Substitutions in a nanobody against a bulb-type lectin domain

The target was a bulb-type lectin domain-containing protein from a marine metagenome.

Target sequence: MANSIINSQGRSVLHIDSDDGAITLAELKATNEATVVSADIVEMFWQTATSIAIDRGGTEVHTFTGTGHWNLTAAGTVLSGTNTADIGINVSGDSYAIIVVHKQYTGG

Starting nanobody, numbered sequentially along the chain: EVQLVESGGGVVQPGGSLRLSCVASRITVSEYGMAWYRQTPGNQRDWLATIYRKGGLNYADSVKGRFTVSRDNAKNTVYLQMNSLRPEDTALYYCRDIINNYWGQGTLVTVSS

Predicted starting complex, target first:
Amino acid sequence: MANSIINSQGRSVLHIDSDDGAITLAELKATNEATVVSADIVEMFWQTATSIAIDRGGTEVHTFTGTGHWNLTAAGTVLSGTNTADIGINVSGDSYAIIVVHKQYTGG
Amino acid sequence: EVQLVESGGGVVQPGGSLRLSCVASRITVSEYGMAWYRQTPGNQRDWLATIYRKGGLNYADSVKGRFTVSRDNAKNTVYLQMNSLRPEDTALYYCRDIINNYWGQGTLVTVSS
């Protein structure tokens, strides 16, 4: 099973299904969207038998275990301040997540 | 008793090459994302490269095009091939099992004329 990305204007949703890898800002661009220059992780739902470690350009942001939900927008924040780097997804077993991303653009 | 043991460090002239090895015991390197970092005195460890469980690669801008990460599953070993070395690459180099947060003890690379 493979991870997938659903891109829309201003927002992307990452579906993690037991696959690891880096997701670039270019991969977050929807059809007819301006160039994405940064992206903030604003919400995450997860269920993992092991763990899901998120990094930005190799810099560790957070490791999620068990089953849970964080709505960072409701808390007035985002996950990580390093929002111009690739989103690194690190898993070691059955791991499922929905990650909501808000995007920023060149020129507005 | 997971151990990651780096080797292959040494002294090399600018423009030279080295290959670092990270041999793992009690974990299987192909089951985890593995990464290389380096550290100079008084500074935090800098990420350099990741080889993901499924084989994907990612590199820091400072080493992209010069360094290559790879692994040999039969030897349970991760490599860092370092080419076109510069004096600023002088550091202690560590490998890391990302998910389990295990670190090696490091191997020293010195690039000097």
């Amino acid at each position: 099973m493979a991870n997938s990305i659903i891109n829309s204007q201003g927002r992307s949703v990452l579906h993690i299904d037991s696959d690891d890898g880096a997701i670039t800002l270019a991969e977050l661009k929807a059809t007819n969207e301006a160039t994405v220059v940064s992206a903030d992780i604003v919400e995450m739902f997860w269920q993992t038998a092991t763990s899901i470690a998120i990094d930005r350009g190799g810099t560790e942001v957070h490791t999620f275990t068990g089953t849970g939900h964080w709505n960072l927008t409701a808390a007035g924040t985002v996950l990580s301040g390093t929002n111009t780097a690739d989103i690194g997804i690190n898993v070691s077993g059955d791991s499922y997540a929905i990650i909501v991303v808000h995007k920023q653009y060149t020129g507005g | 008793e997971v151990q990651l043991v780096e080797s292959g460090g040494g002294v090399v002239q600018p423009g030279g090459s080295l290959r670092l090895s990270c041999v793992a015991s009690r974990i299987t390197v192909s089951e985890y994302g593995m990464a290389w970092y380096r550290q100079t005195p008084g500074n935090q460890r800098d990420w350099l490269a990741t080889i993901y469980r499924k084989g994907g690669l990612n590199y820091a801008d400072s080493v992209k095009g010069r360094f290559t990460v790879s692994r040999d599953n039969a030897k349970n070993t991760v490599y860092l091939q370092m080419n076109s070395l510069r004096p600023e690459d002088t550091a202690l180099y560590y490998c890391r099992d990302i998910i389990n947060n295990y670190w090696g003890q490091g191997t020293l690379v010195t690039v000097s004329s």

All structures, and all judgments of whether a substitution strengthened, weakened or preserved binding, came from computation rather than measurement.

1. With Tyr52Gln included, the binder was predicted to fall far behind the parent (the best design so far, here the starting nanobody). Tyr52, in CDR2, had packed against the target's Asp20, Gly21 and Ala22, whereas the variant could not be docked with confidence. A flexible amide probably made a poor replacement for the broad ring. Tyrosine stayed.

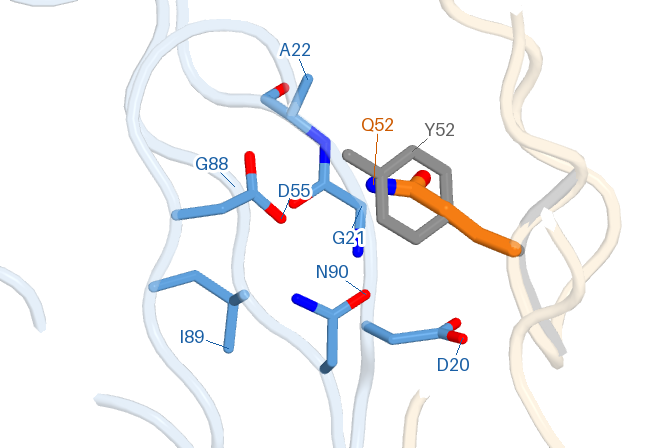
Tyr52Gln overlaid on the parent's pose, with the old side chain gray, the new one orange and target residues, including Asp20, Gly21 and Ala22, blue. Only one of the repeated predictions is pictured each time, with dashes for its possible hydrogen bonds; the description keeps to bonds found in a majority of the models.

2. For Glu31Asp, the computed result was essentially unaltered binding. This CDR1 glutamate only grazed the target's Val91 and Ser92, and the shorter aspartate grazed Ser92 alone. Keeping the charge at such a peripheral site apparently changed little, and the parent was retained.

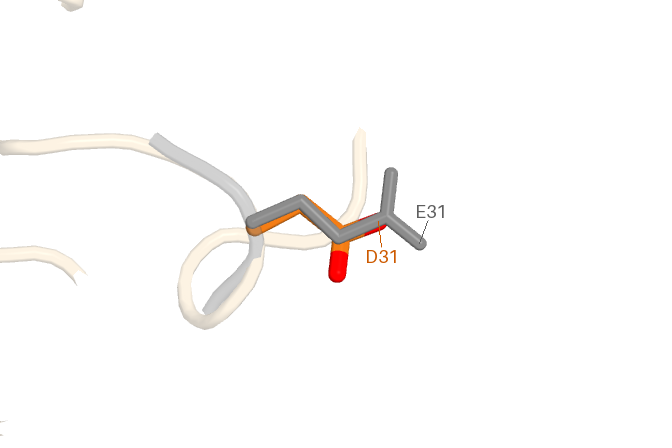
Glu31Asp, with no target residue near enough to draw.

3. Introduced together in CDR2, Arg53Tyr and Lys54Gln were a large predicted setback. Arg53 had hydrogen-bonded to the backbone of the target's Ser18, Lys54 had formed a salt bridge with Asp19, and both had used their own backbones to bond to Asp20. The variant had no reliable pose and was dropped. Removing positive charge beside this acidic loop may have hurt, but neither substitution could be singled out.

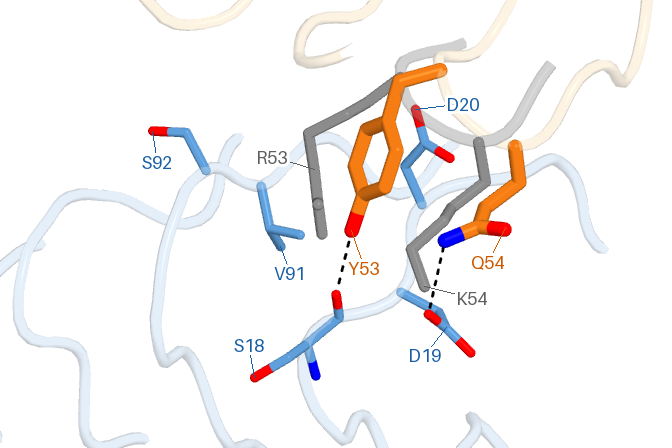
Arg53Tyr and Lys54Gln near the target's Ser18, Asp19 and Asp20.

4. Tyr52Ser rendered the binder far less potent at binding in the prediction, with no dependable pose. Serine offered a hydroxyl but was presumably too small to cover the target's Asp20 to Ala22 stretch as tyrosine had. The parent stood.

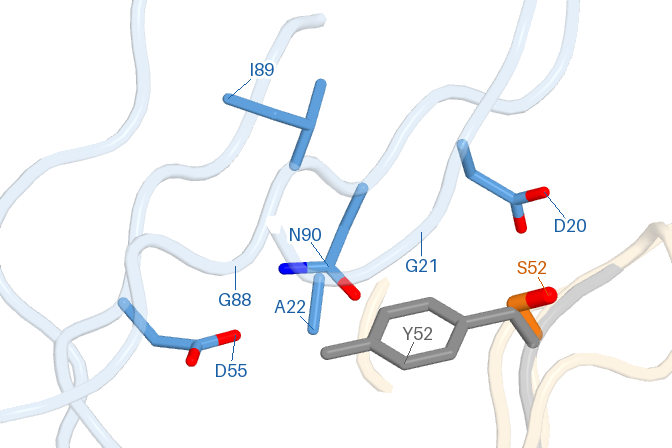
Tyr52Ser overlaid on the parent's pose, near the target's Asp20, Gly21 and Ala22.

5. The Tyr32Val and Tyr52Val variant was expected to be much less able to bind, and was discarded. Tyr32 in CDR1 had rested against the target's Ser92, and Tyr52 against Asp20 to Ala22. With both rings gone, the binding arrangement was uncertain. Given rounds 1 and 4, losing Tyr52 might have sufficed, so this said little about Tyr32.

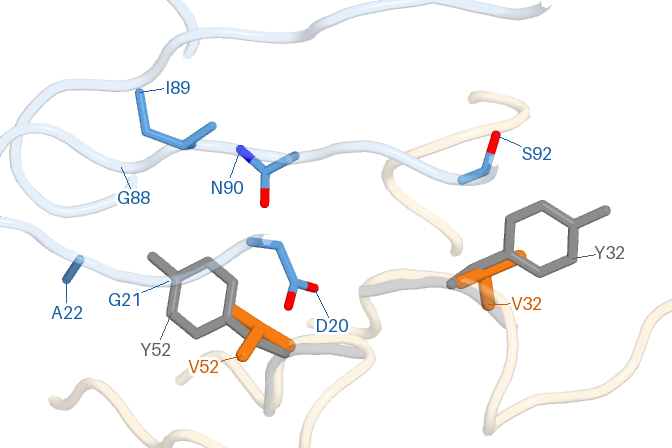
Tyr32Val and Tyr52Val overlaid on the parent's pose, near the target's Ser92 and Asp20 to Ala22.

6. Arg53Tyr with Ile98Leu likely made a poorer binder than the parent. Tyr53 kept arginine's hydrogen bonds to the target's Ser18 and Asp20 and added packing on Asp20 and Val91. In CDR3, Leu98 lay against Asn90 as isoleucine had, while the binder's Asn58 gained a hydrogen bond to Asp86. These contacts did not explain the decline, though the lost positive charge may have mattered. Neither substitution was kept.

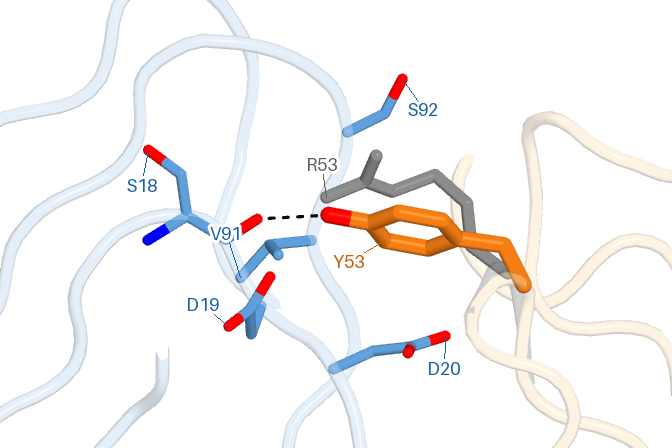
Arg53Tyr near the target's Ser18, Asp20 and Val91.

7. Carrying Arg53Trp, the binder was predicted to underperform the parent badly. Where arginine had bonded to the target's Ser18 and Asp20, tryptophan gave no trustworthy pose. A rigid, uncharged double ring may have suited this acidic loop poorly, and arginine remained.

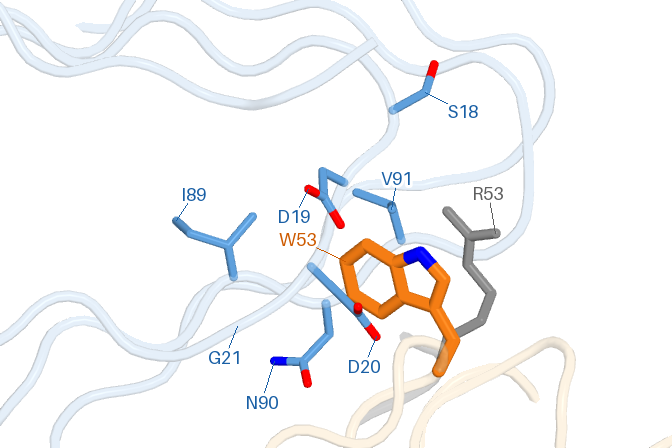
Arg53Trp overlaid on the parent's pose, near the target's Ser18, Asp19 and Asp20.

8. For Ile98Met with Ile99Val, the calculation gave tighter binding. Met98 still packed on the target's Asn90, and the smaller Val99 kept Asn90 and Val91 but left Ser92. In the binder's CDR2, Asn58 gained a hydrogen bond to Asp86, while Lys54 lost its backbone bond to Asp20. Flexible methionine beside compact valine may have fitted better, though their contributions were not separated. This became the parent.

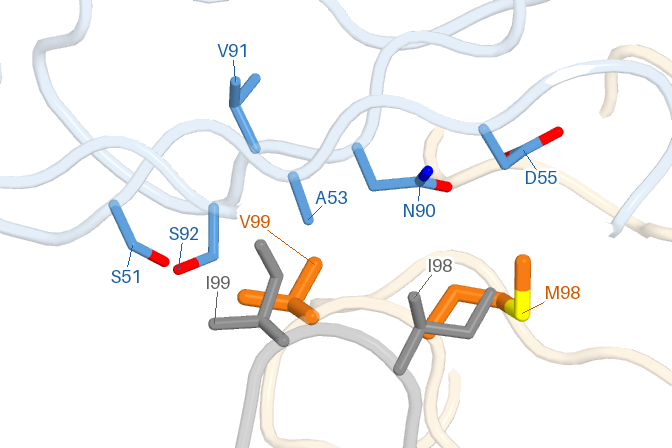
Ile98Met and Ile99Val near the target's Asn90, Val91 and Ser92.

9. Introduced into this binder, Asn58Lys was neutral for predicted binding. Lysine kept the packing on the target's Ala22 and turned the Asp86 hydrogen bond into a salt bridge, and the binder's Arg53 gained a bond to the Ser92 backbone. The cost of desolvating and ordering a lysine may have cancelled those gains. It was not carried forward.

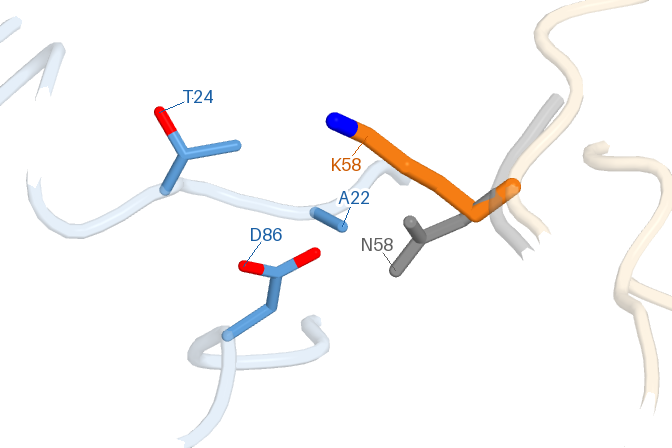
Asn58Lys near the target's Ala22, Thr24 and Asp86.

10. Tyr52Asp left the modelled binder far weaker, without a credible pose. It removed the ring that had covered the target's Asp20 to Ala22 and brought a negative charge to an already acidic loop, both plausible penalties. The parent was unchanged.

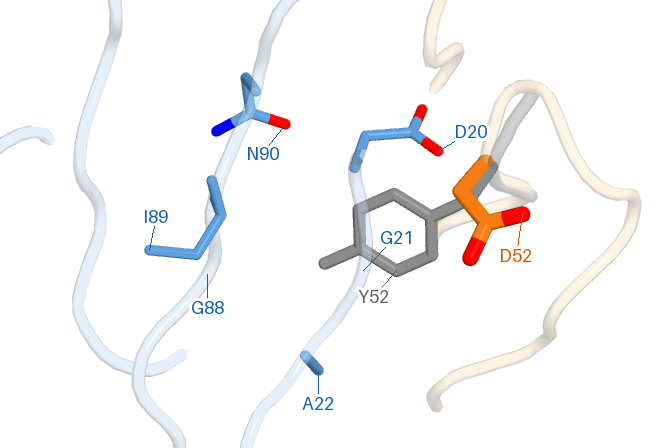
Tyr52Asp overlaid on the parent's pose, near the target's Asp20, Gly21 and Ala22.

11. The Gly56Ala variant was predicted to be better able to bind, and became the parent. Neither residue at this CDR2 position touched the target consistently, so direct contacts offered no explanation. Alanine allows fewer backbone conformations than glycine and may have steadied the loop.

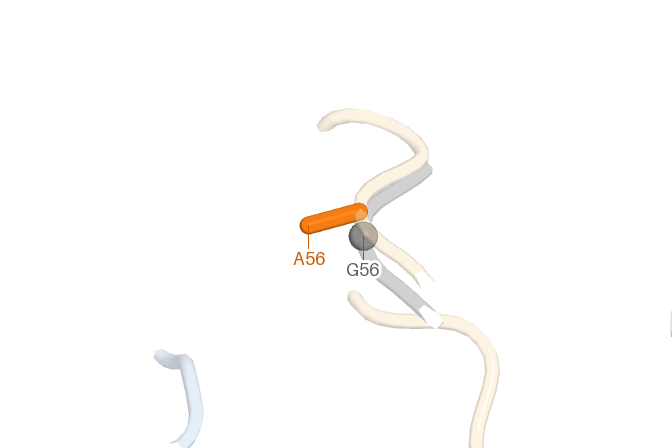
Gly56Ala, with no target residue near enough to draw.

12. Tyr52Asp, now alongside Ala56, likely made a far poorer binder than the parent. Tyrosine's packing on the target's Asp20 to Ala22 again gave way to an unresolved pose. Whatever Ala56 contributed did not appear to make up for the ring, and aspartate was rejected.

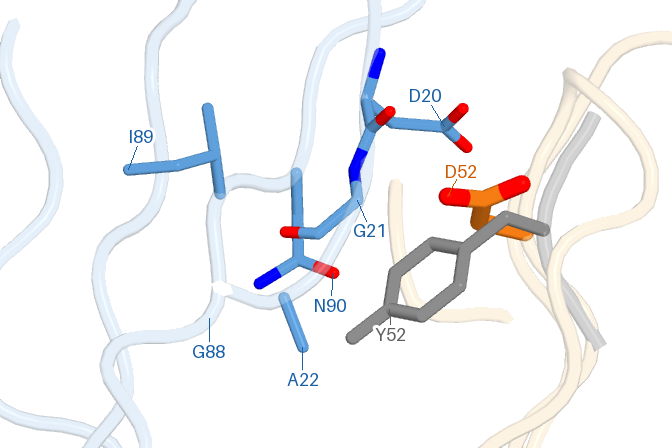
Tyr52Asp overlaid on the Ala56 parent's pose, near the target's Asp20, Gly21 and Ala22.

13. With Val99Ser included, the binder was predicted to trail the parent. In this parent, Val99 packed on the target's Asn90, Val91 and Ser92. Serine hydrogen-bonded to the Val91 backbone but packed only on Ser92. The binder's Arg53 also lost its Val91 and Ser92 contacts, and framework Tyr37 came away from Gly58. A new hydrogen bond seemingly could not replace the nonpolar packing, so valine stayed.

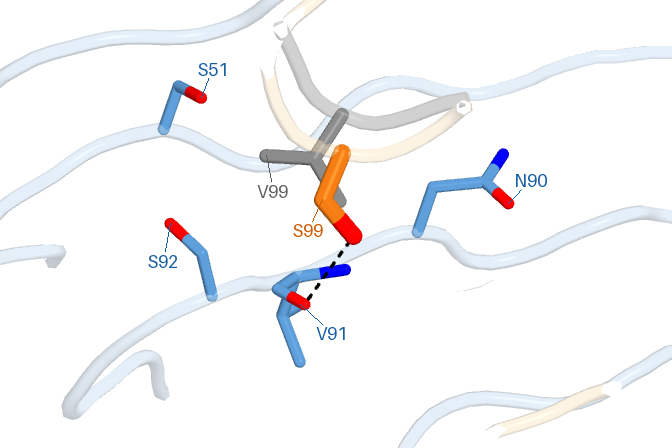
Val99Ser near the target's Asn90, Val91 and Ser92.

14. Computed binding for Arg53Lys with Met98Ile was much weaker. Lysine preserved the charge and the contacts with the target's Asp20 and Val91, but lost the Ser18 hydrogen bond and Ser92 packing. Ile98 still met Asn90, while the binder's Tyr37 left Gly58. Arginine's branched tip may have bridged backbone groups that lysine could not, although reverting position 98 could also have contributed. Both were dropped.

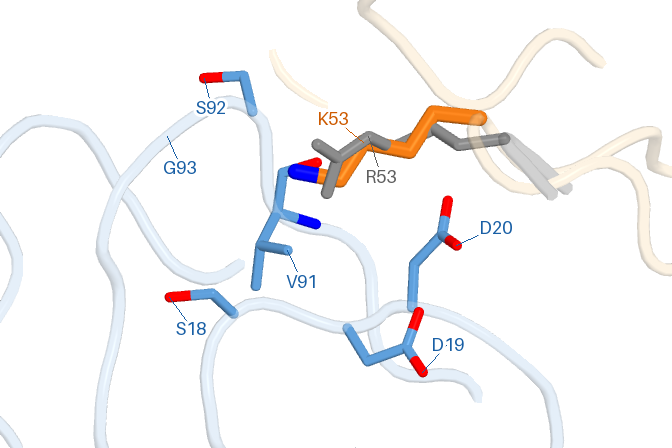
Arg53Lys near the target's Ser18, Asp20, Val91 and Ser92.

15. Introduced alone, Arg53His was a major predicted setback. Histidine held on to the target's Asp20 but lost arginine's bonds to the Ser18 and Val91 backbones and its packing on Val91 and Ser92. The binder's Lys54 traded its Asp19 salt bridge for a backbone bond to Asp20, and Tyr37 lost Gly58. Short and mostly neutral, histidine probably could not span the two target loops. Arginine was retained.

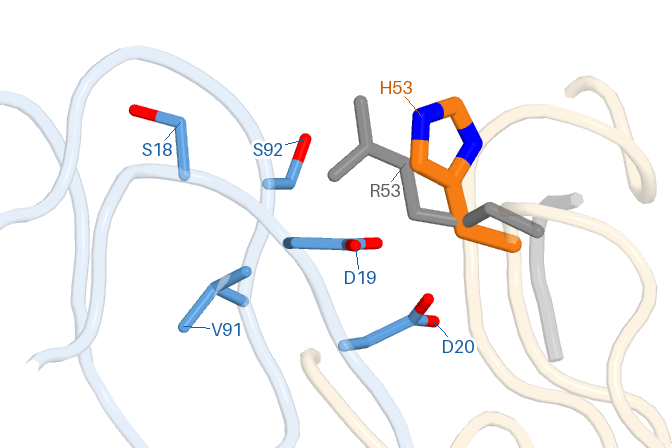
Arg53His near the target's Ser18, Asp20, Val91 and Ser92.

16. Lys54Val and Asn58His together made the binder more potent in the prediction. Val54 gave up the salt bridge to the target's Asp19 but still packed there, and regained the backbone bond to Asp20. His58 kept the Ala22 contact and Asp86 hydrogen bond while adding packing on Asp86. The binder's Arg53 lost its packing on Asp20 and Ser92. Close fit may have outweighed the lost charge, though neither substitution was tested alone. The pair became the parent.

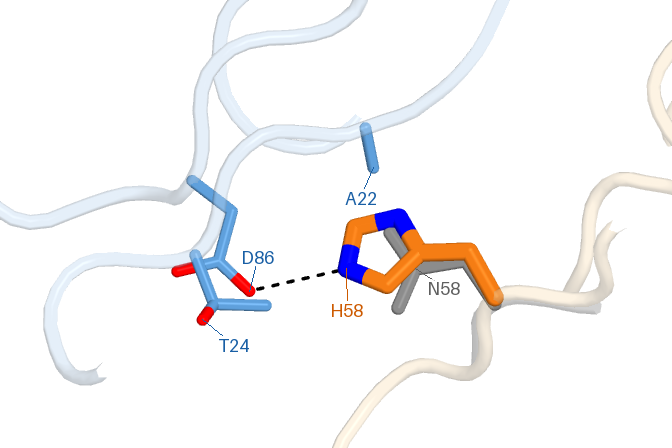
Asn58His near the target's Ala22, Thr24 and Asp86.

17. The Met98Ser variant was expected to be far less able to bind. Methionine had packed on the target's Asn90, which serine only brushed. Isoleucine and leucine had also reached Asn90, suggesting that this position needed nonpolar bulk. Methionine stayed.

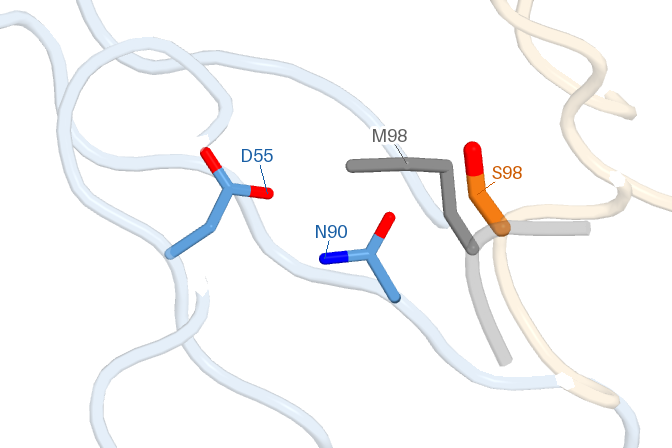
Met98Ser near the target's Asp55 and Asn90.

18. Tyr52Thr with Arg53Lys likely made a much poorer binder, and no convincing pose emerged. The pair removed both the ring lying on the target's Asp20 to Ala22 and the arginine linking Ser18 to Val91. Either loss could have been responsible, and the parent was kept.

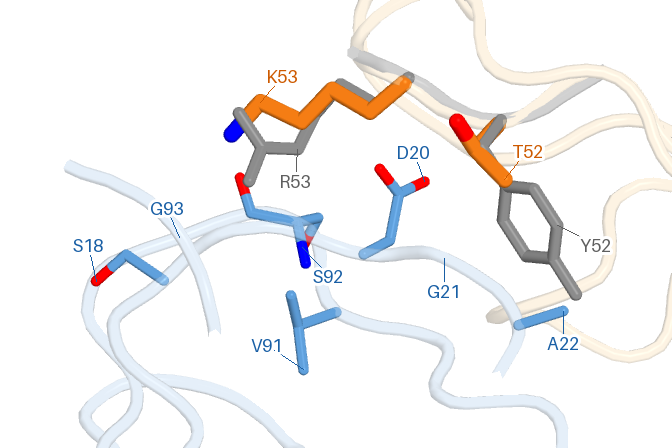
Tyr52Thr and Arg53Lys overlaid on the parent's pose, near the target's Ser18, Asp20 to Ala22 and Val91.

19. With Tyr52Leu and Val54Pro included, the binder was predicted to fall far short of the parent and could not be reliably placed. Leucine lacked the flat face that tyrosine had laid on the target's Asp20 to Ala22. Proline, having no backbone NH, may also have disrupted Val54's bond to Asp20. Their effects could not be separated, and neither was adopted.

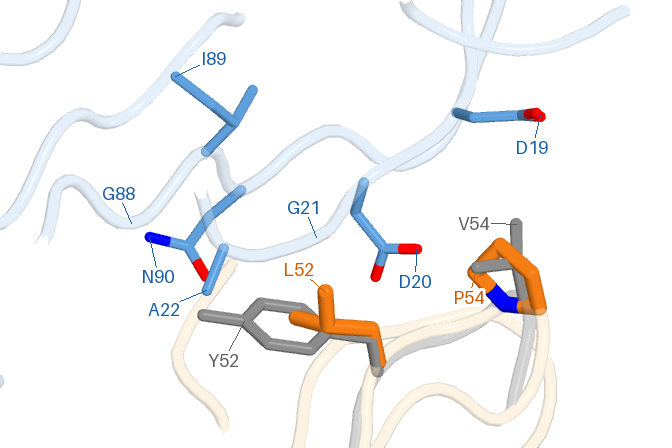
Tyr52Leu and Val54Pro overlaid on the parent's pose, near the target's Asp19 to Ala22.

The best design came from round 16 and carried Lys54Val, Gly56Ala, Asn58His, Ile98Met and Ile99Val. It had a confidently modelled interface and was predicted to bind far better than the starting nanobody.

Final sequence: EVQLVESGGGVVQPGGSLRLSCVASRITVSEYGMAWYRQTPGNQRDWLATIYRVGALHYADSVKGRFTVSRDNAKNTVYLQMNSLRPEDTALYYCRDMVNNYWGQGTLVTVSS

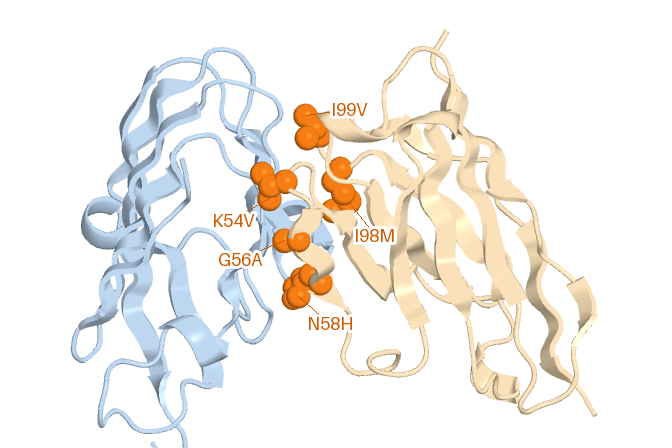
The whole final complex, with the target pale blue, the binder pale orange and side chains that differ from the start as orange spheres.

Against this target, the predictions favored Tyr52 lying across the target's Asp20 to Ala22, and Arg53 reaching the backbones of Ser18 and Val91. Every variant replacing either fared worse, although other aromatics at 52 went untested. In CDR3 they favored nonpolar side chains against Asn90 and Val91, with Met98 and Val99 the best pair tried. The rest of CDR2 did best with alanine at 56 and with Val54 and His58 together, packing on Asp19 and Asp86 respectively.

The binder's Tyr32 on Ser92, framework Tyr37 and Trp47 around Gly57 and Gly58, and Arg96's salt bridge to Glu60 completed the interface, but none was varied alone. The predictions argued against small or acidic residues at 52, rings at 53 and serine at 98 or 99. They also discouraged chasing salt bridges for their own sake, since adding one at 58 brought no gain and the best design did without the one at 54.